# Substitutions in a minibinder against YcgE

The target is the HTH-type transcriptional regulator YcgE, from Bacillales.

Target sequence: MSRSNILNNLTEELRNNSTATIMFHQAIGTKLGLNPTDHKCLDVILRNQPLTAGRLSDLTGLTTGAITGVLDRLEKAGYVYRMKDPQDQRRVIIHIDQEKAEKDISPLFHLFGKEMSQMLSSYDDEDLQKILDFIKQCNGLLRDFTEQMIK

Starting binder: MSFFSRWLLFNLQLMLLLLYARAVEEGDEDMQDQVRKGLILVQAVKDGDREETRRYRREVQEIADDPGLSPEVRRDAEDTLMVVDHVLSS

Modelled complex:
């Protein structure tokens, strides 16, 4: 296989990886029984909790009416709960139910983690070092390119 | 920003770097322009810069829609938008 063919195949596998990653992310939502909007909001809440419904509306771009529906469904599914802010009773604070989230989400990633570990064990240290070096060099190129183009 | 979003943007940045290297070697200025705009768009998304994101998303969309550009340049612009749009909707 020529050098040009190897580089073209690498580019194509990166395109395939984008599609596979998007499909995997969507499949997690389906496994949890969440429509795409509710799954998106759950992800945002996980990263930003505790937060207000107004903050969630700002972060997602959804209307307050849509946010209310999402929170009703996530609460019914057991993933979130809402509490009034003790210092401002007009505000509602959204929290993740950590036990429920861990119970449902952790097993999905546990199996993935085992498969990833098995795959990685097939590479010797020299190969892993080459992959690491490639990634480091790409990170450096991205930093240099960004500084020259965006500044 | 979630793990999935960070991974998608990193994967896109690697693809764009490989395409840029080939574009420089071949003298493909249209692909070089697409890659620069794609990388700027990715950085704007990472920075949360809403105005810059809208500006560069529009510029990449214009490349995707330009029938005077090669199919490969247009495909790359389309793939860039697919990833960025998923990240913005997540």
């Amino acid at each position: 296989m020529s050098r040009s063919n190897i580089l073209n195949n690498l580019t194509e596998e990166l395109r395939n990886n984008s599609t596979a990653t998007i499909m995997f992310h969507q499949a997690i939502g389906t496994k949890l029984g969440l429509n795409p909007t509710d799954h998106k909001c759950l992800d945002v809440i996980l990263r930003n909790q505790p937060l207000t419904a107004g903050r969630l509306s700002d972060l997602t771009g959804l209307t307050t009416g849509a946010i209310t529906g999402v929170l009703d469904r996530l609460e019914k599914a057991g993933y979130v709960y809402r509490m009034k802010d003790p210092q401002d009773q007009r505000r509602v604070i959204i929290h993740i139910d950590q036990e429920k989230a861990e119970k449902d989400i952790s097993p999905l990633f546990h199996l993935f983690g085992k498969e990833m570990s098995q795959m990685l064990s097939s590479y010797d240290d020299e190969d892993l070092q080459k992959i690491l070096d490639f990634i480091k060099q790409c990170n450096g190129l991205l930093r240099d390119f960004t500084e020259q183009m965006i500044k | 920003m979630s793990f999935f979003s960070r991974w998608l943007l990193f994967n896109l940045q690697l693809m764009l770097l490989l395409l840029y290297a080939r574009a420089v070697e071949e003298g493909d200025e249209d692909m070089q322009d697409q890659v620069r705009k794609g990388l700027i768009l990715v950085q704007a998304v990472k920075d949360g810069d809403r105005e810059e994101t809208r500006r560069y998303r529009r510029e990449v969309q214009e490349i995707a829609d330009d029938p005077g550009l090669s199919p490969e340049v247009r495909r790359d612009a389309e793939d860039t938008l697919m990833v960025v749009d998923h990240v913005l909707s997540s």

Every structure and binding effect we discuss is computed, and none is measured.

1. We begin with W7N, F10Y, R36M and Q43S. In the starting binder, our first parent sequence, Trp7 rests on and hydrogen-bonds to target Asn17 and Thr21. Phe10 touches target Ile135, Arg36 target Phe145 and Met149, and Gln43 target Thr146 and Ile150. With these substitutions, predicted binding goes down, so we keep the parent. The mutant cannot be placed reliably on the target. Losing the broad tryptophan ring may matter, but we cannot separate the four changes.

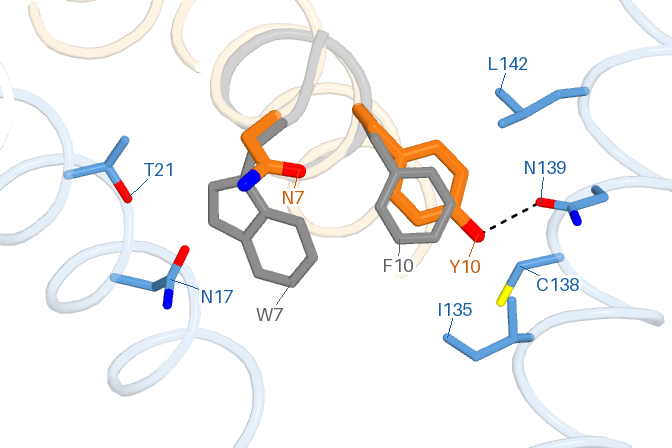
F10Y and W7N near target Asn17, Thr21 and Ile135, with old side chains gray, new ones orange and target residues blue. The close-ups each come from a single predicted structure, whose polar contacts are dashed; only those that persist from model to model count as bonds in the text.

2. Next, D76E lengthens an acid on the binder's fourth helix that only grazes target Arg15. The mutant is predicted to perform on par with the parent sequence, which stays. Glu76 forms a salt bridge with that arginine, yet the added contact brings no evident benefit.

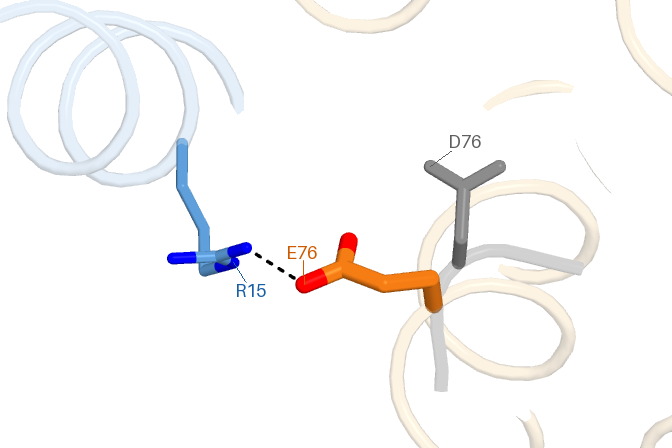
D76E beside target Arg15.

3. S2N changes a binder loop residue that brushes target Arg47. In the parent sequence, it seems favorable to predicted binding, and we carry it forward. Asn2 lightly touches target His25, Asp43 and Arg47, while binder Gln43 gains contact with target Met149. The longer amide may reach this polar patch more easily, although such light contacts are a thin explanation.

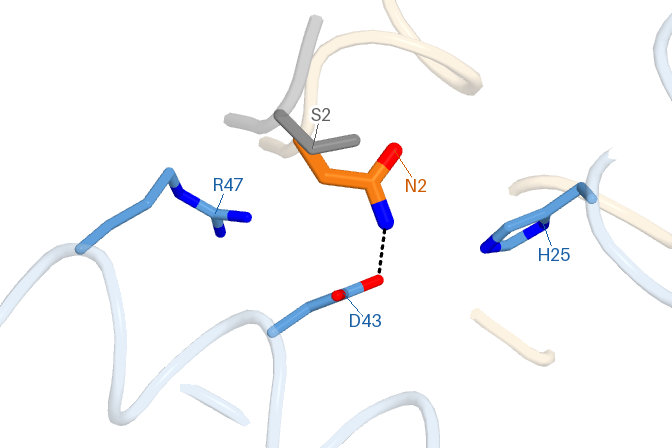
S2N near target His25, Asp43 and Arg47.

4. Now take F4Q, Q13W, R50S and H86S together. Binder Phe4 nestles among target Phe24, His25, Ile28 and Phe109, and Gln13 lies against target Leu142. Arg50 has no stable partner, while His86 touches target Ile22 and hydrogen-bonds to target His25. Modelled binding falls far below that of the parent sequence, which we retain. No dependable arrangement emerges. Putting a polar amide into a largely hydrophobic pocket is one plausible cause among several.

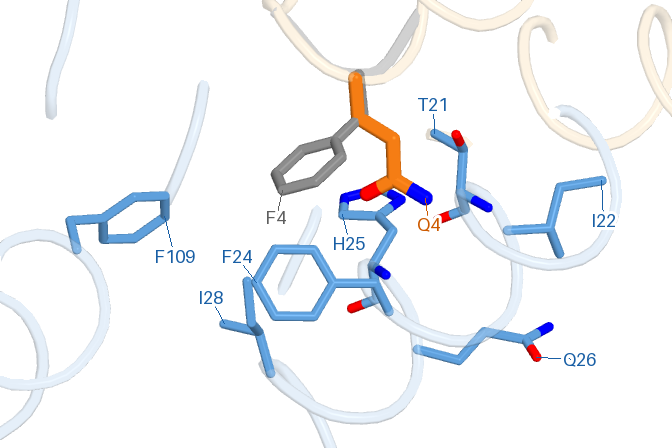
F4Q, laid onto the earlier design's pose, among target Phe24, His25, Ile28 and Phe109.

5. This mutant combines Q13R, R22Q, D66N and D76A. In the parent sequence, Gln13 touches target Leu142, Arg22 hydrogen-bonds to target Asn8, Asp66 makes no lasting contact, and Asp76 now forms a salt bridge with target Arg15. The mutant is expected to bind about as well as the parent and is not adopted. Arg13 still meets target Leu142, Gln22 only skims target Asn8, and Asn66 and Ala76 have no steady partners. Target Met149 trades binder Gln43 for Leu39. The effects may be small, or they may cancel.

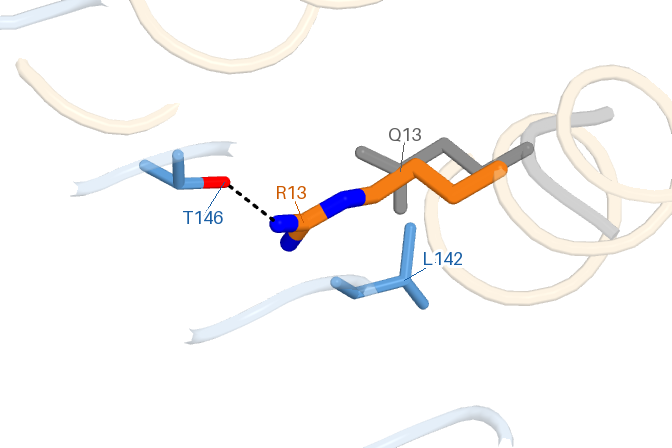
Q13R near target Leu142 and Thr146.

6. What about D76A alone, replacing the binder acid that pairs with target Arg15? It appears unfavorable to computed binding, so the parent sequence stands. The salt bridge disappears, along with contacts from binder Leu17 to target Cys138 and binder Gln43 to target Met149, although binder Tyr20 picks up target Phe145. The lost charge pair is the likely cost, which the accompanying substitutions may have offset in the previous mutant.

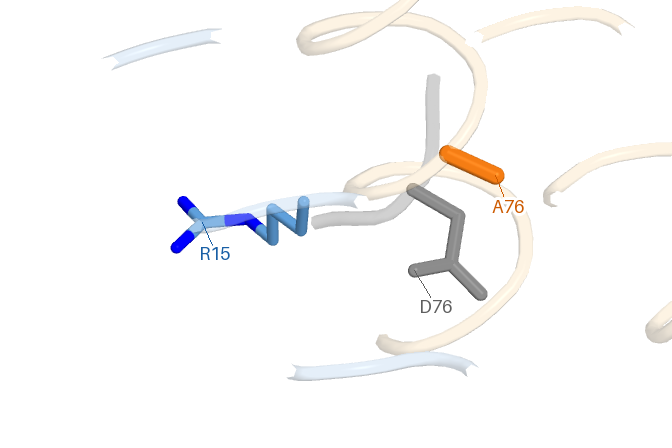
D76A beside target Arg15.

7. We turn to F3M, M15L, L17M and S89A. On the binder's first helix, Phe3 has no consistent contact, Met15 lies against target Leu14 and Arg15, and Leu17 against target Cys138 and Leu142. On the fourth, Ser89 grazes target Lys40. Predicted binding goes up, and this becomes the parent sequence. Met3 reaches target Phe109, Leu15 adds target Thr11, Met17 adds target Leu141, and Ala89 still grazes the lysine. Broader hydrophobic packing may outweigh two apparent costs: binder Arg22 approaches the like-charged target Arg15, and binder Gln43 loses its hydrogen bond to target Thr146 and its contact with Met149. No single substitution can take the credit.

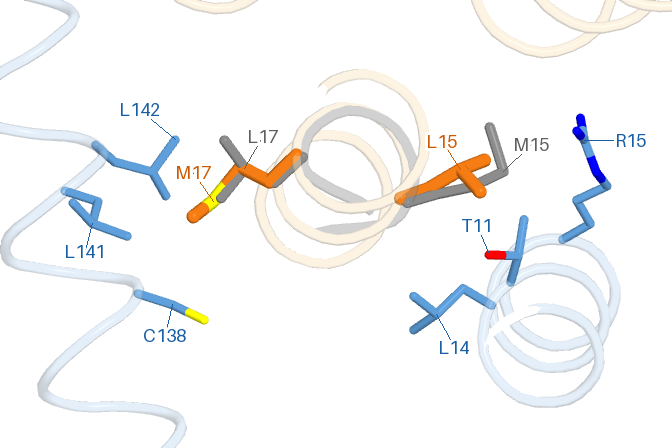
M15L and L17M against target Thr11, Leu14, Arg15, Cys138, Leu141 and Leu142.

8. Q13R returns by itself, at the binder glutamine resting on target Leu142. The mutant's predicted performance matches that of the parent sequence, which we keep. Arg13 preserves the contact, and binder Leu14 gains one with target Phe134. Both glutamine and arginine have an aliphatic stem, which is probably what the target leucine uses.

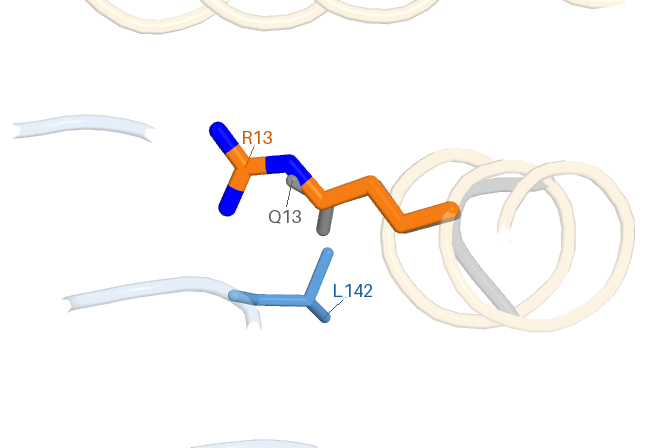
Q13R beside target Leu142.

9. A89L enlarges a binder residue at the end of the fourth helix, just within reach of target Lys40. Placed in the parent sequence, it seems to hurt modelled binding, and we drop it. Leu89 makes the same marginal contact, so the contacts do not explain the decline. Perhaps the larger greasy side chain has nowhere to bury itself.

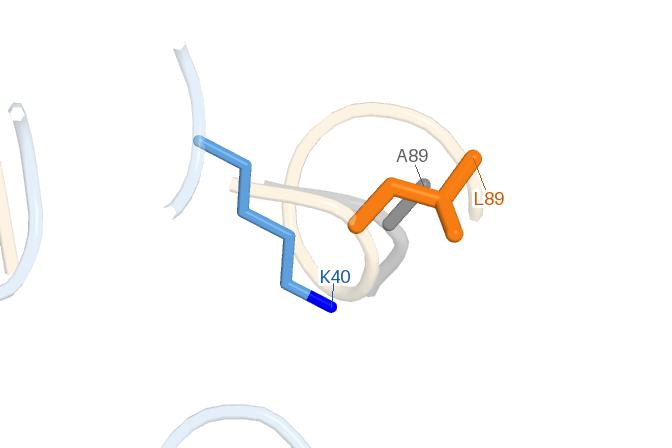
A89L beside target Lys40.

10. Q43M replaces a glutamine on the binder's second helix that leans on target Thr146 and Ile150. Computed binding drops, and the parent sequence is unchanged. Met43 scarcely reaches the threonine and leaves the isoleucine altogether. Glutamine apparently fits this spot better, so more hydrophobicity need not mean more packing.

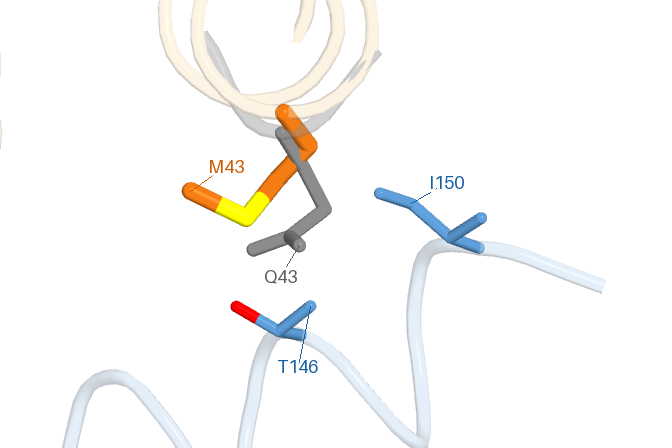
Q43M near target Thr146 and Ile150.

11. Consider F4V, L39I, H86A and A89S. Binder Phe4 fills the pocket of target Phe24, His25, Ile28 and Phe109, and Leu39 touches target Phe145. His86 lies against target Ile22, His25 and Gln26, hydrogen-bonding to the histidine, while Ala89 brushes target Lys40. The mutant is predicted to perform far worse than the parent sequence and is discarded. Its position on the target is uncertain. As in mutant 4, the rings at binder positions 4 and 86 are both gone, suggesting that at least one is an anchor.

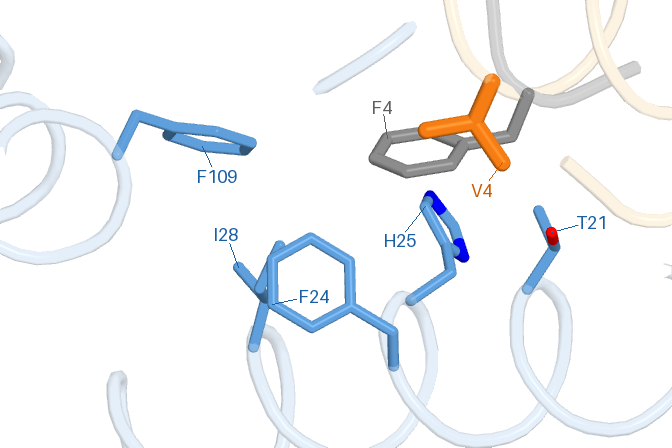
F4V among target Phe24, His25, Ile28 and Phe109.

12. Next come L15W, R22Q, Q32M and L39F. Binder Leu15 contacts target Thr11, Leu14 and Arg15, and Arg22 hydrogen-bonds to target Asn8 near target Arg15. Gln32 has no regular partner, and Leu39 meets target Phe145. The set looks unfavorable to predicted binding, so we stay with the parent sequence. Trp15 loses the threonine, Gln22 keeps the hydrogen bond without the repulsion, Met32 stays unengaged, and Phe39 adds target Leu142. One or both aromatic rings may be too bulky for sites that accommodate leucine.

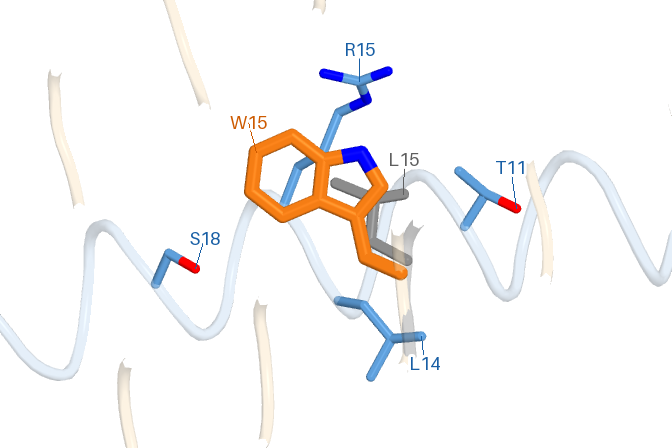
L15W near target Thr11, Leu14, Arg15 and Ser18.

13. M17L restores the binder's original leucine where methionine touches target Cys138, Leu141 and Leu142. Predicted binding is flat, and the parent sequence keeps Met17. Leu17 holds target Cys138 and Leu142 but gives up Leu141. That extra contact seems dispensable, so L17M alone probably does not explain the gain in mutant 7.

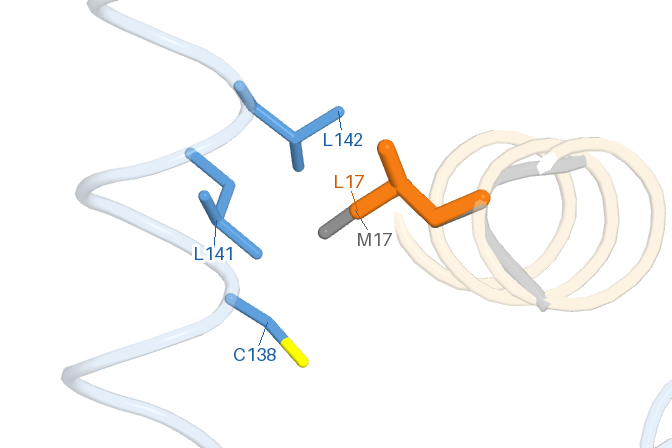
M17L against target Cys138, Leu141 and Leu142.

14. M3P puts proline at the start of the binder's first helix, where methionine touches target Phe109. The mutant is expected to perform much like the parent sequence, which remains in place. Pro3 makes no lasting contact, and binder Asn2 loses a hydrogen bond it has in the parent to target Asp43. Neither interaction looks essential, and a helix often tolerates proline in its first turn.

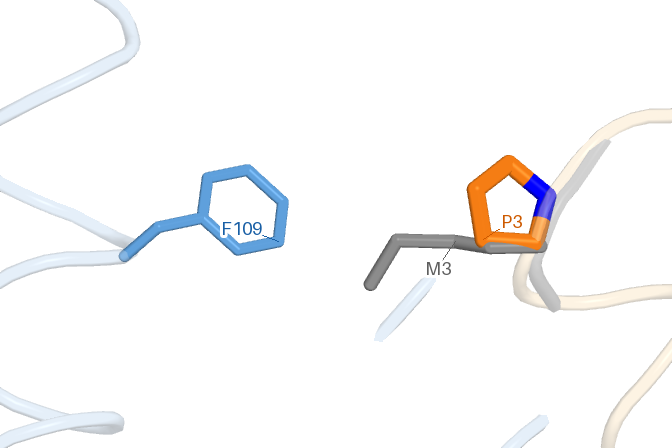
M3P beside target Phe109.

15. A21K introduces a long, charged side chain on the binder's first helix, where alanine has no stable target contact. It appears to favor computed binding, and the mutant becomes our parent sequence. Lys21 only grazes target Leu7, while binder Phe10 gains contact with target Leu142. The helix may sit a little differently, but the lysine's own contact hardly accounts for the gain.

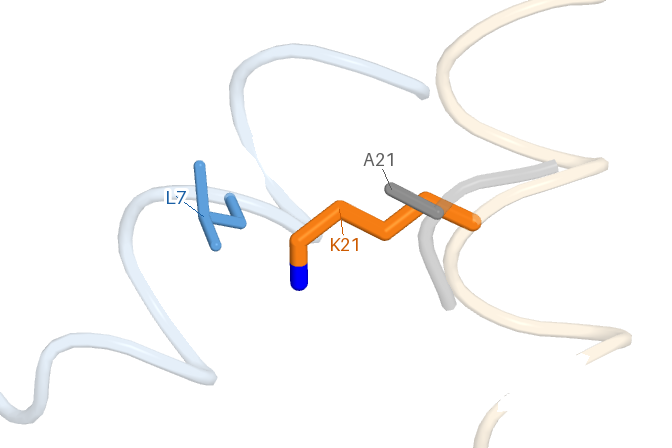
A21K beside target Leu7.

16. Here we have F10I, R50N, D76Q and S90E. Binder Phe10 lies against target Ile135 and Leu142, and Asp76 pairs with target Arg15. Arg50 skims target Asp58, and Ser90 target His25 and Lys40. Predicted binding falls steeply, so the parent sequence stands. Ile10, Asn50 and Glu90 all lack steady contacts, and Gln76 offers the arginine only a hydrogen bond. These losses plausibly add up, even though binder Arg36 gains target Met149 and binder Arg75 no longer holds its charge near target Arg15.

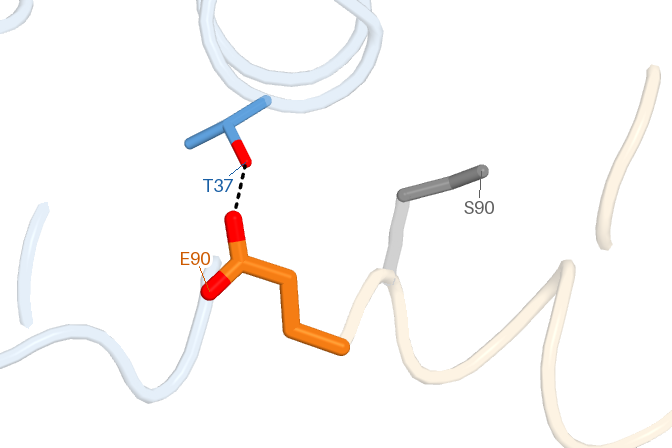
S90E near target Thr37, with the old binder laid onto the new pose.

17. R22M replaces the binder arginine that hydrogen-bonds to target Asn8 and sits near target Arg15. The mutant is predicted to perform on par with the parent sequence and is not carried forward. Met22 lightly touches target Asn8 and Thr11, and binder Leu18 gains contact with that threonine. Relief from charge repulsion may balance the lost hydrogen bond.

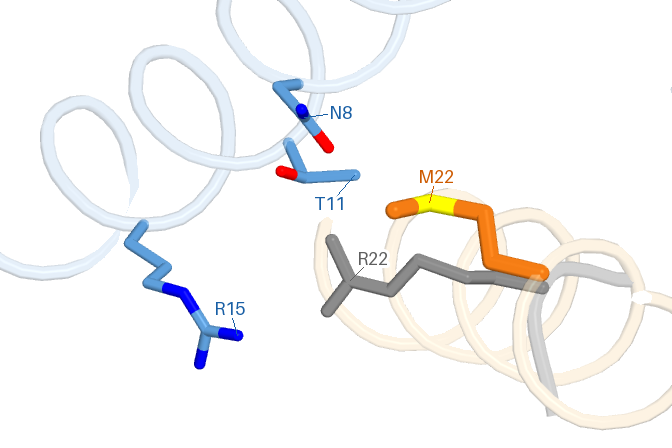
R22M near target Asn8, Thr11 and Arg15.

Our best design is therefore mutant 15, which carries S2N, F3M, M15L, L17M, A21K and S89A. Its interface is modelled with confidence, and its predicted binding is far better than the starting binder's.

Final sequence: MNMFSRWLLFNLQLLLMLLYKRAVEEGDEDMQDQVRKGLILVQAVKDGDREETRRYRREVQEIADDPGLSPEVRRDAEDTLMVVDHVLAS

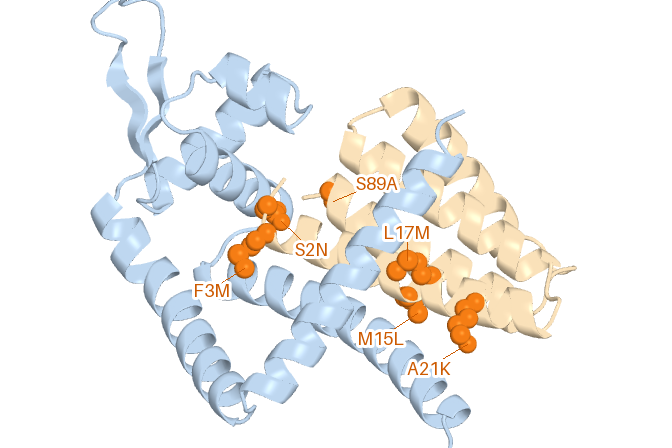
The final complex, with the target pale blue, the binder pale orange and side chains that differ from the start as orange spheres.

So what does this target want? The predictions favor a largely hydrophobic first helix, with Phe4 in the pocket around target Phe24 and Phe109, Trp7 on target Asn17 and Thr21, and Phe10 on target Ile135 and Leu142. On the fourth helix, they favor His86 against target His25. Our evidence for these rings comes only from combined substitutions. Binder Asn11, never varied, adds hydrogen bonds to target Ser18 and the backbone of target Leu14.

They also favor negative charge facing target Arg15, supplied by binder Asp79 and either aspartate or glutamate at position 76. Elsewhere on the binder, they support Asn2, Lys21 and Gln43, leucines at 15 and 39, and leucine or methionine at 17. Positions 3, 13 and 22 tolerate some variety. The predictions argue against stripping out the rings, removing the charge at 76, placing methionine at 43 or leucine at 89, and, less certainly, crowding positions 15 and 39 with aromatics.